# Reading a minibinder's interface with a Fido domain, mutation by mutation

The surface this binder covers on its target, a Fido domain-containing protein from Alphaproteobacteria, is mostly helical. Small and large hydrophobic side chains form a patch, with polar and charged residues around it. The binder is a 75-residue miniprotein with three helices.

Target sequence: MSAPKWLSPAVVFAVHDMQIAEHGGAAGLRDAEGLDSTLVRPSQAYEYGLTDLHALAAKYAHGLASAHPFVDGNKRTAFLAAFIFLRINGLNLAASEIDVVRHTLALAAGKCLQGEYAEWLRMGTKPVDLANAPAP

Starting binder: GLSIPELYAKLARLLKQAKKKGKKVRELERGSKNISTARRELLDTLLAIADRILAMEDAGVTLKEIRKAKKEGKK

Computed backbone of the complex, before any changes:
Amino acid sequence: MSAPKWLSPAVVFAVHDMQIAEHGGAAGLRDAEGLDSTLVRPSQAYEYGLTDLHALAAKYAHGLASAHPFVDGNKRTAFLAAFIFLRINGLNLAASEIDVVRHTLALAAGKCLQGEYAEWLRMGTKPVDLANAPAP
Amino acid sequence: GLSIPELYAKLARLLKQAKKKGKKVRELERGSKNISTARRELLDTLLAIADRILAMEDAGVTLKEIRKAKKEGKK
Repeated sequence: MSAPKWLSPAVVFAVHDMQIAEHGGAAGLRDAEGLDSTLVRPSQAYEYGLTDLHALAAKYAHGLASAHPFVDGNKRTAFLAAFIFLRINGLNLAASEIDVVRHTLALAAGKCLQGEYAEWLRMGTKPVDLANAPAP
Repeated sequence: GLSIPELYAKLARLLKQAKKKGKKVRELERGSKNISTARRELLDTLLAIADRILAMEDAGVTLKEIRKAKKEGKK
């Protein structure tokens, strides 16, 4: 299997902008260095042997939810980063909005461990046939 | 592929679509209506945005340029 497609800061900024537009809150980046650190950790972990896409997605979510690099919308952005990372790598997450909120709040509060979040993602994802996916 | 100006134009269109779809989701939520279709369409648009941004970066477009294009797409 080739290496995963990684999220970039530009993708995360776009997702965050849309979350603020949809749900309100203050726009803006509070900690650019924290964001950069958060976004490189999954690819670094992959280089050291972590190949499970669900675990890598959970690292994105945990980093964004814990580091709070944005003024507002960090929790929603954390979930969407994990969702988009999984989807661009061939895994579609089907989960209720209630479960998304519950697990992501618990992750942000330190009441759900990163590994527990990864297992929740694993239980809710199924492969997508990327070879036949419609063009954007 | 697309030229750099064409990539900007496509990203701006996708951002405008995402904003419209996000407004639709909010309106349905306020009306306590089934939001599953509208939310799915919003997520599909966000995925297309992600794919476009990654393609622009593969073509050498910088983060600054992508952020500038996003601001112009909000007009």

Every structure and every change in binding described here is a computed prediction, unconfirmed by experiment. Each mutant is built from the incumbent, the best design so far, and compared with it.

## G22Y and L47Y

Q: What happens when tyrosines replace G22 in the binder's first helix and L47 in its second?

A: The modelled interaction gets much stronger. Glycine only grazes target E22, whereas Y22 lies against target M18 and E22 and hydrogen-bonds to Q19. Position 47 keeps target R87 and trades F83 and I84 for I88. Binder L46, I49 and A50 also gain hydrophobic contacts, though R26 loses a hydrogen bond and R39 a salt bridge. Filling the space beside glycine plausibly helps, but neither mutation is isolated here. Both carry forward.

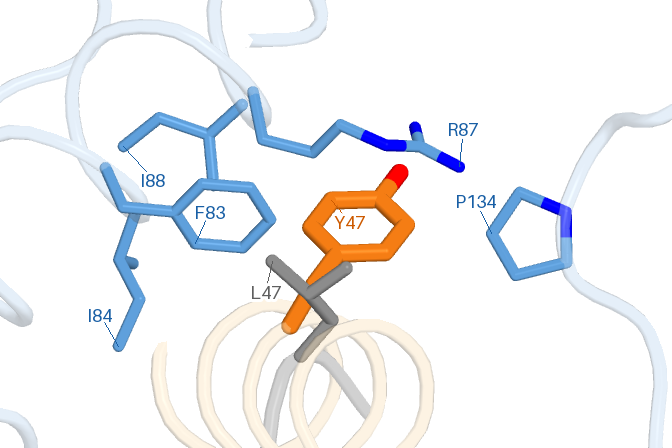
L47Y beside target F83, I84, R87 and I88, with the old side chain gray, the new one orange and target residues blue. Here and below, any dashes link polar atoms that lie close in one sampled model; the discussion ignores those that don't recur across predictions.

## A50E

Q: How does glutamate fare in place of A50, in the second helix?

A: Predicted binding is sharply reduced. Alanine's methyl group nestles against target V11 and I84, and the mutant cannot be placed reliably on the target. A longer, charged side chain probably finds neither room nor a polar partner in this greasy spot. A50 stays.

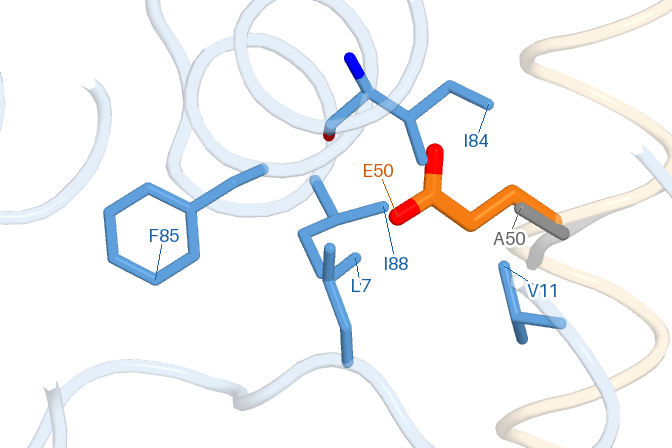
A50E laid onto the earlier design's pose, near target V11, I84 and I88.

## E29K

Q: What does reversing a loop charge with E29K do?

A: It improves predicted binding. In the starting design, binder E29 sits near target E97, another negative charge. Lysine makes no lasting contact of its own, so the likely benefit is relief from repulsion. K29 joins the incumbent.

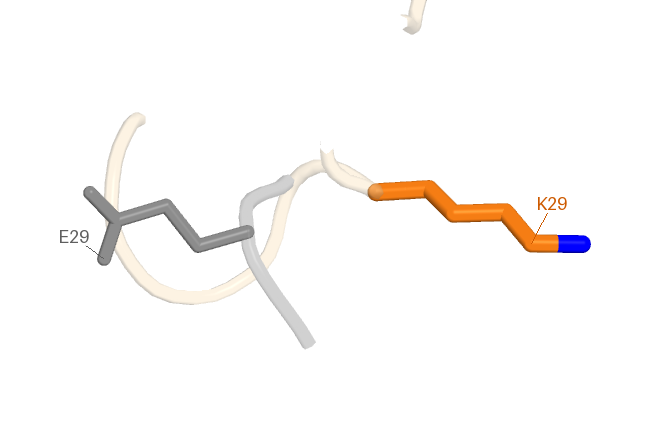
E29K, with no target residue close enough to draw.

## I53M

Q: What if I53, in the second helix, becomes methionine?

A: The modelled interaction gets far weaker. Isoleucine rests on target A10 and V11, while the methionine mutant has no dependable bound arrangement. Both residues are hydrophobic, which suggests that isoleucine's compact, branched shape matters against these small side chains. I53 is kept.

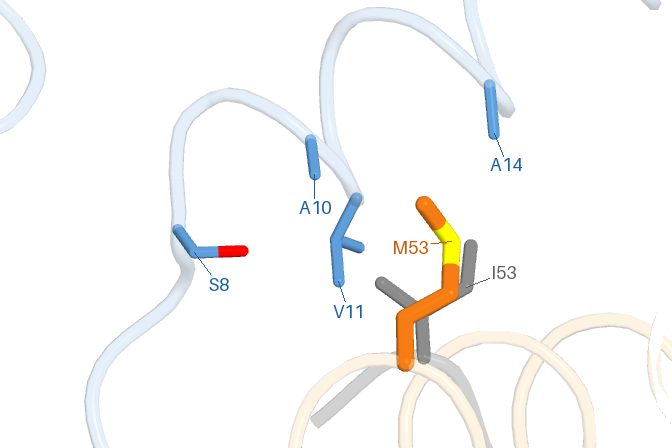
I53M near target S8, A10, V11 and A14.

## L15M and Y47L

Q: What comes of pairing L15M, in the first helix, with the reversion Y47L?

A: A large drop in predicted binding. M15 settles against target M18, which L15 only brushes, and L47 regains target F83 and I84 while giving up I88. Meanwhile, binder L46 and I49 both lose target M18. The new methionine may disturb that packing, but the two mutations' effects cannot be separated. Neither is kept.

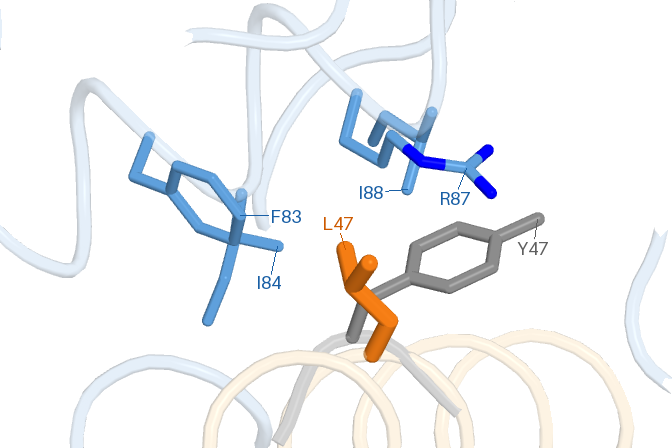
Y47L beside target F83, I84, R87 and I88.

## R39A

Q: What is the effect of trimming R39, in the second helix, to alanine?

A: Predicted binding is greatly reduced. Arginine reaches target E97, while alanine holds no contact. New packing from the binder's first helix onto target M18 and H23 does not compensate. A long, positive side chain seems to suit this acidic edge, consistent with E29K. R39 remains.

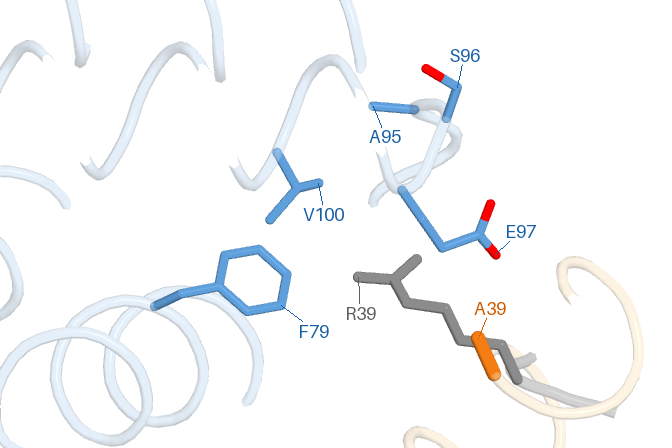
R39A near target F79, S96, E97 and V100.

## L46I

Q: Does moving a side-chain branch, with L46I in the second helix, make a difference?

A: Yes, the modelled interaction gets stronger. Position 46 keeps target M18 and switches from L80 to I84. Nearby, binder Y47 picks up target F83 and I84 and releases I88, while binder K70 loses target A14. Branching closer to the backbone may seat the helix better on the hydrophobic patch. I46 carries forward.

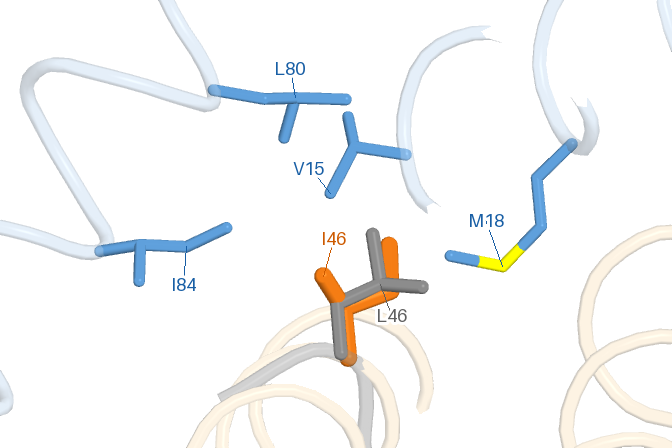
L46I among target V15, M18, L80 and I84.

## Y47H

Q: How does histidine compare with tyrosine at binder position 47?

A: Predicted binding is essentially unchanged. Tyrosine covers target F83, I84 and R87, but the smaller, more polar ring keeps only R87. Binder I46 adds target L80. Either that offsets the loss or tyrosine's extra contacts are worth little. The incumbent keeps Y47.

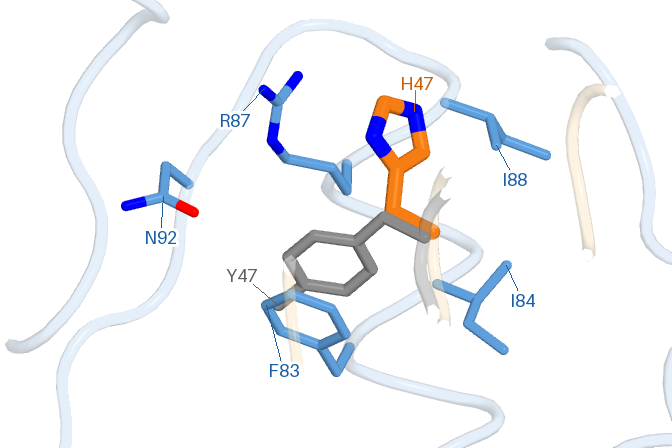
Y47H beside target F83, I84, R87 and I88.

## R52T

Q: What follows when R52, in the second helix, becomes threonine?

A: Predicted binding is improved. Neither side chain stays in touch with the target, and the only contact gained is elsewhere, between binder K70 and target A14. The contacts offer no clear explanation. T52 enters the incumbent.

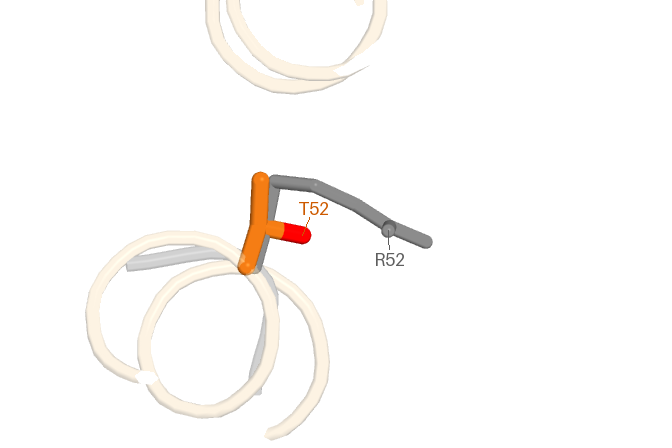
R52T, with no target residue within drawing range.

## K74L

Q: What does K74L do at the end of the third helix?

A: The modelled interaction holds about level. Lysine skims target D17, and leucine finds no regular partner, although binder K70 now lies against D17. Position 74 appears to contribute little in this setting, and the mutation is set aside.

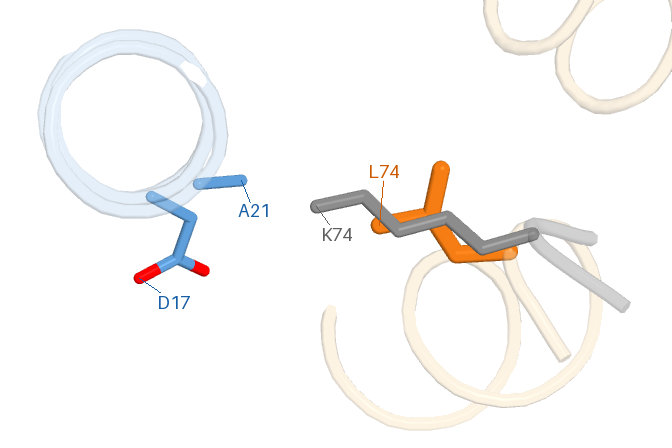
K74L near target D17 and A21.

## Y47A

Q: What if Y47A removes the ring altogether?

A: Predicted binding stays about the same. Alanine retains target R87 but loses F83 and I84, and binder D44 forms a salt bridge with target R87. That bridge may compensate, though together with Y47H the result suggests that tyrosine is dispensable here. The incumbent stands.

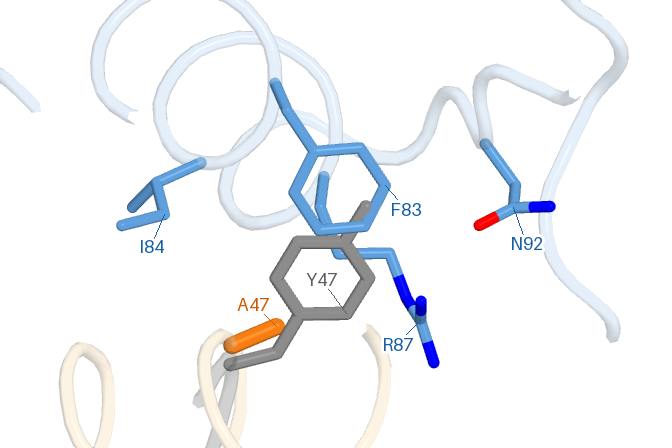
Y47A beside target F83, I84, R87 and N92.

## A50G and E57D

Q: How does the binder respond to shortening two second-helix residues, with A50G and E57D?

A: Its modelled interaction becomes much weaker, and no trustworthy docked structure emerges. Glycine removes the methyl group that meets target V11 and I84, and it tends to loosen helices. Aspartate may be too short to keep glutamate's hydrogen bond to target S8. Either could be responsible, and both are dropped.

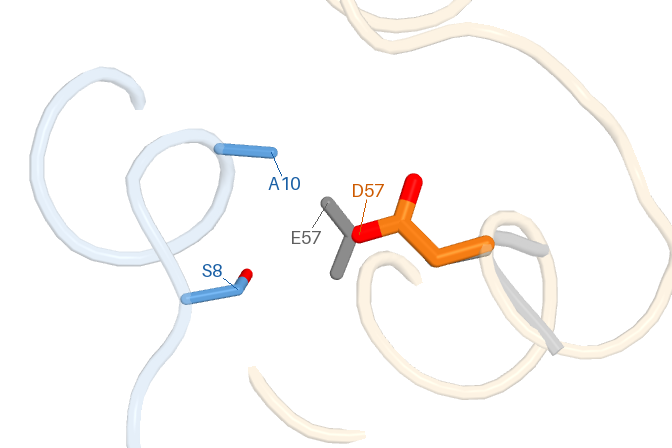
E57D laid onto the earlier design's pose, near target S8 and A10.

## A38S

Q: Does adding a hydroxyl with A38S, in the second helix, matter?

A: Predicted binding is effectively unchanged. Neither alanine nor serine engages the target, so the hydroxyl presumably has nothing there to help or hinder. A38 stays.

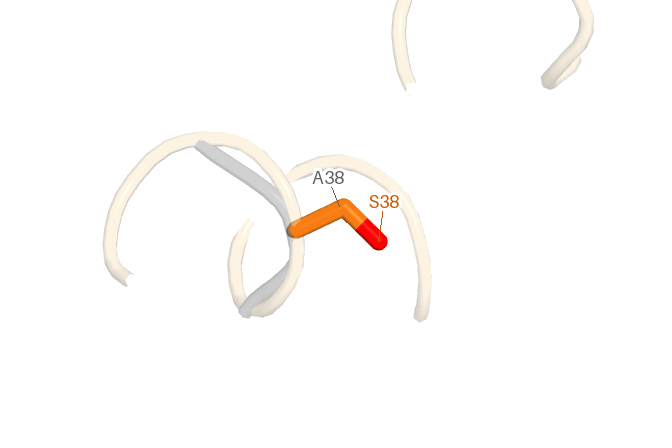
A38S, with no target residue near enough to show.

## Y47W and L54N

Q: What about Y47W together with L54N, two turns along the same helix?

A: The modelled interaction gets weaker. Tryptophan keeps target R87 and reaches P134, but leaves F83 and I84. Leucine sits against target V11 and I88, whereas asparagine only grazes them and S8. Binder D44 gains a salt bridge to target R87, and binder Y22 loses target M18. Thinner hydrophobic packing is a plausible cause, though it cannot be assigned to one mutation. Neither carries forward.

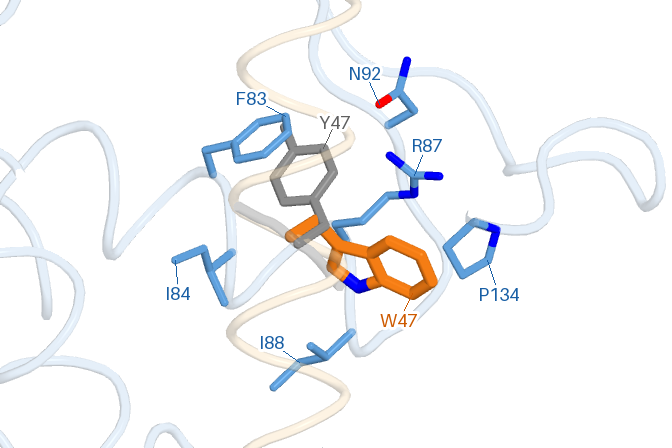
Y47W near target F83, I84, R87 and P134.

## Y22F and E57R

Q: What results from combining Y22F in the first helix with E57R in the second?

A: Predicted binding falls steeply, and the mutant's position on the target is uncertain. Phenylalanine lacks the hydroxyl for tyrosine's hydrogen bond to target Q19, and arginine's side chain cannot accept one from target S8 as glutamate can. Losing either anchor, or both, could explain the result. Y22 and E57 remain.

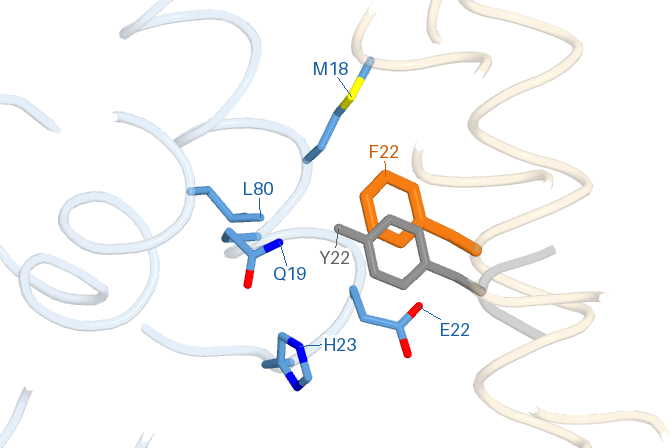
Y22F beside target M18, Q19, E22 and H23.

## I49L

Q: How does leucine do in place of I49, in the second helix?

A: The modelled interaction is about as strong as before. Both isomers lean on target M18, whose flexible side chain can probably accommodate either shape. The incumbent retains I49.

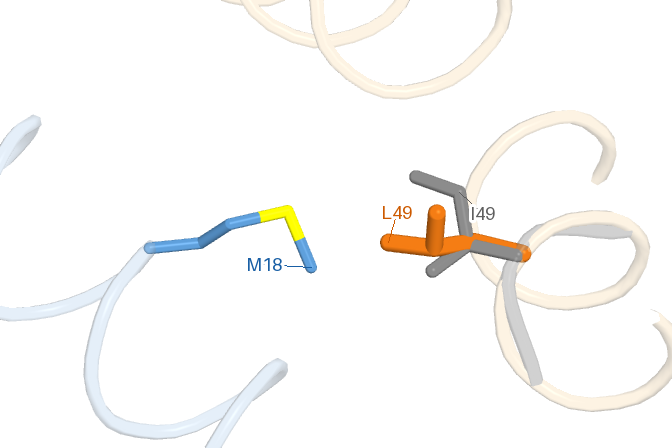
I49L next to target M18.

## E57S

Q: What happens when binder E57 alone changes, to serine?

A: Predicted binding is much reduced. Glutamate's hydrogen bond to target S8 gives way to a glancing contact. Serine can form hydrogen bonds too, so it probably lacks the necessary reach or charge. That reading also fits the double mutants containing E57D and E57R. E57 is kept.

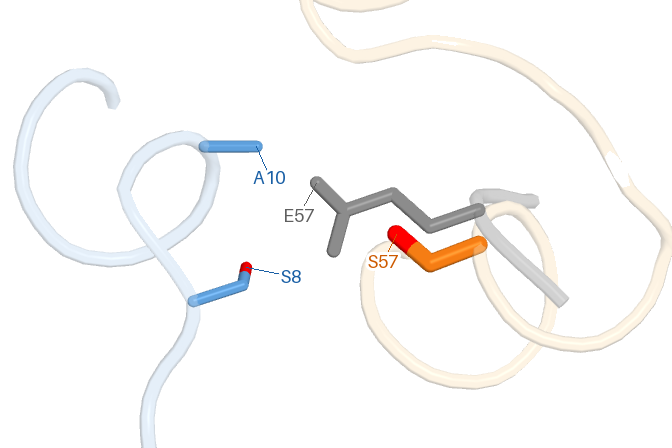
E57S near target S8 and A10.

## K70V and K74L

Q: What does K74L do when paired with K70V, one turn earlier in the third helix?

A: Together they strengthen the modelled interaction. V70 keeps target A14 but gives up lysine's salt bridge to D17, and L74 now lies across target D17, M18 and A21. Target M18 also gains binder L15 and loses binder Y22. Since K74L alone makes little difference, K70V either helps directly or clears room for leucine to settle. Both are adopted.

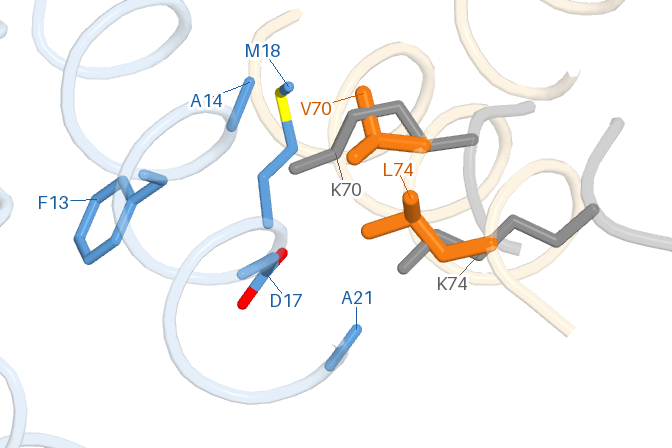
K70V and K74L beside target F13, A14, D17, M18 and A21.

## L54E and L74I

Q: How do L54E in the second helix and L74I in the third fare together?

A: Predicted binding is roughly unchanged. Glutamate gives up leucine's packing against target V11 and I88, merely brushing W6, S8 and V11. I74 keeps target D17 and A21, but both it and binder I46 lose target M18. The contacts do not explain why these losses cost so little. The incumbent stays.

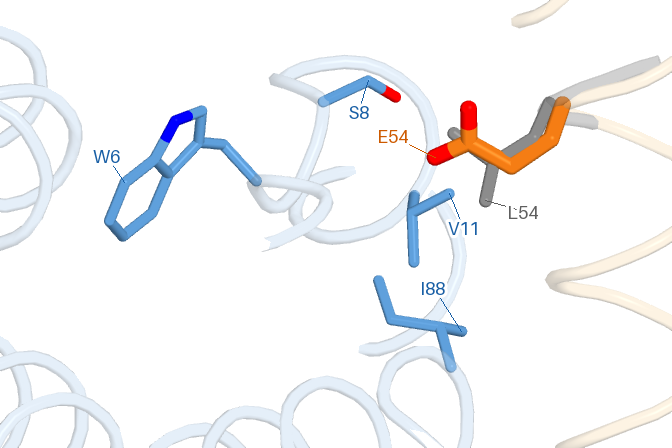
L54E near target W6, S8, V11 and I88.

## The resulting design

The best design overall carries G22Y, E29K, L46I, L47Y, R52T, K70V and K74L. Its predicted binding is greatly improved over the start, and its interface is modelled with confidence.

Final binder: GLSIPELYAKLARLLKQAKKKYKKVRELKRGSKNISTARRELLDTIYAIADTILAMEDAGVTLKEIRKAVKEGLK

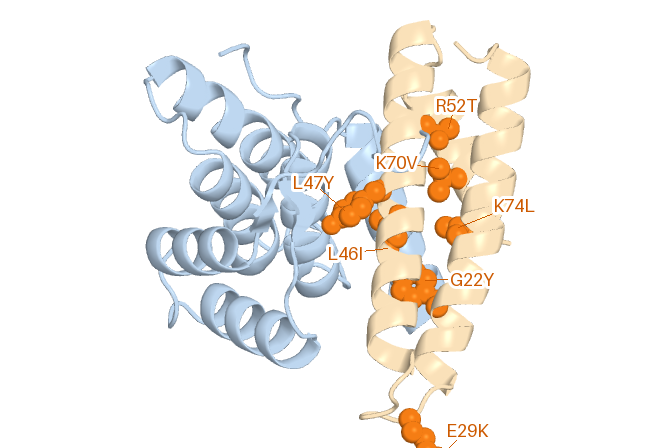
The whole final complex, with the target pale blue, the binder pale orange and side chains that differ from the start as orange spheres.

## What this target wants from a binder

The predictions favor a closely fitted hydrophobic face, with binder I46, A50 and I53 covering target A10, V11, M18 and I84. Shape appears to count: isoleucine outperforms leucine at 46 and methionine at 53, and position 50 is best left as alanine. In the third helix, binder L63, I66 and R67 cover target P9, A10 and F13, though their alternatives are untested. Further along, V70 with L74 is preferred to a pair of lysines.

Around that face, the models favor polar side chains with reach: binder E57 for target S8, binder R39 for target E97 and, on evidence from double mutants only, binder Y22 for target Q19. Threonine is preferred to arginine at 52, for no evident reason in the contacts.

There is more freedom at binder position 47, which accepts histidine or alanine, at 49, which accepts leucine, and perhaps at 54, where glutamate is tolerated alongside L74I. The predictions argue against a bulky, charged residue at 50, a negative charge near target E97, and short side chains at binder positions 39 and 57.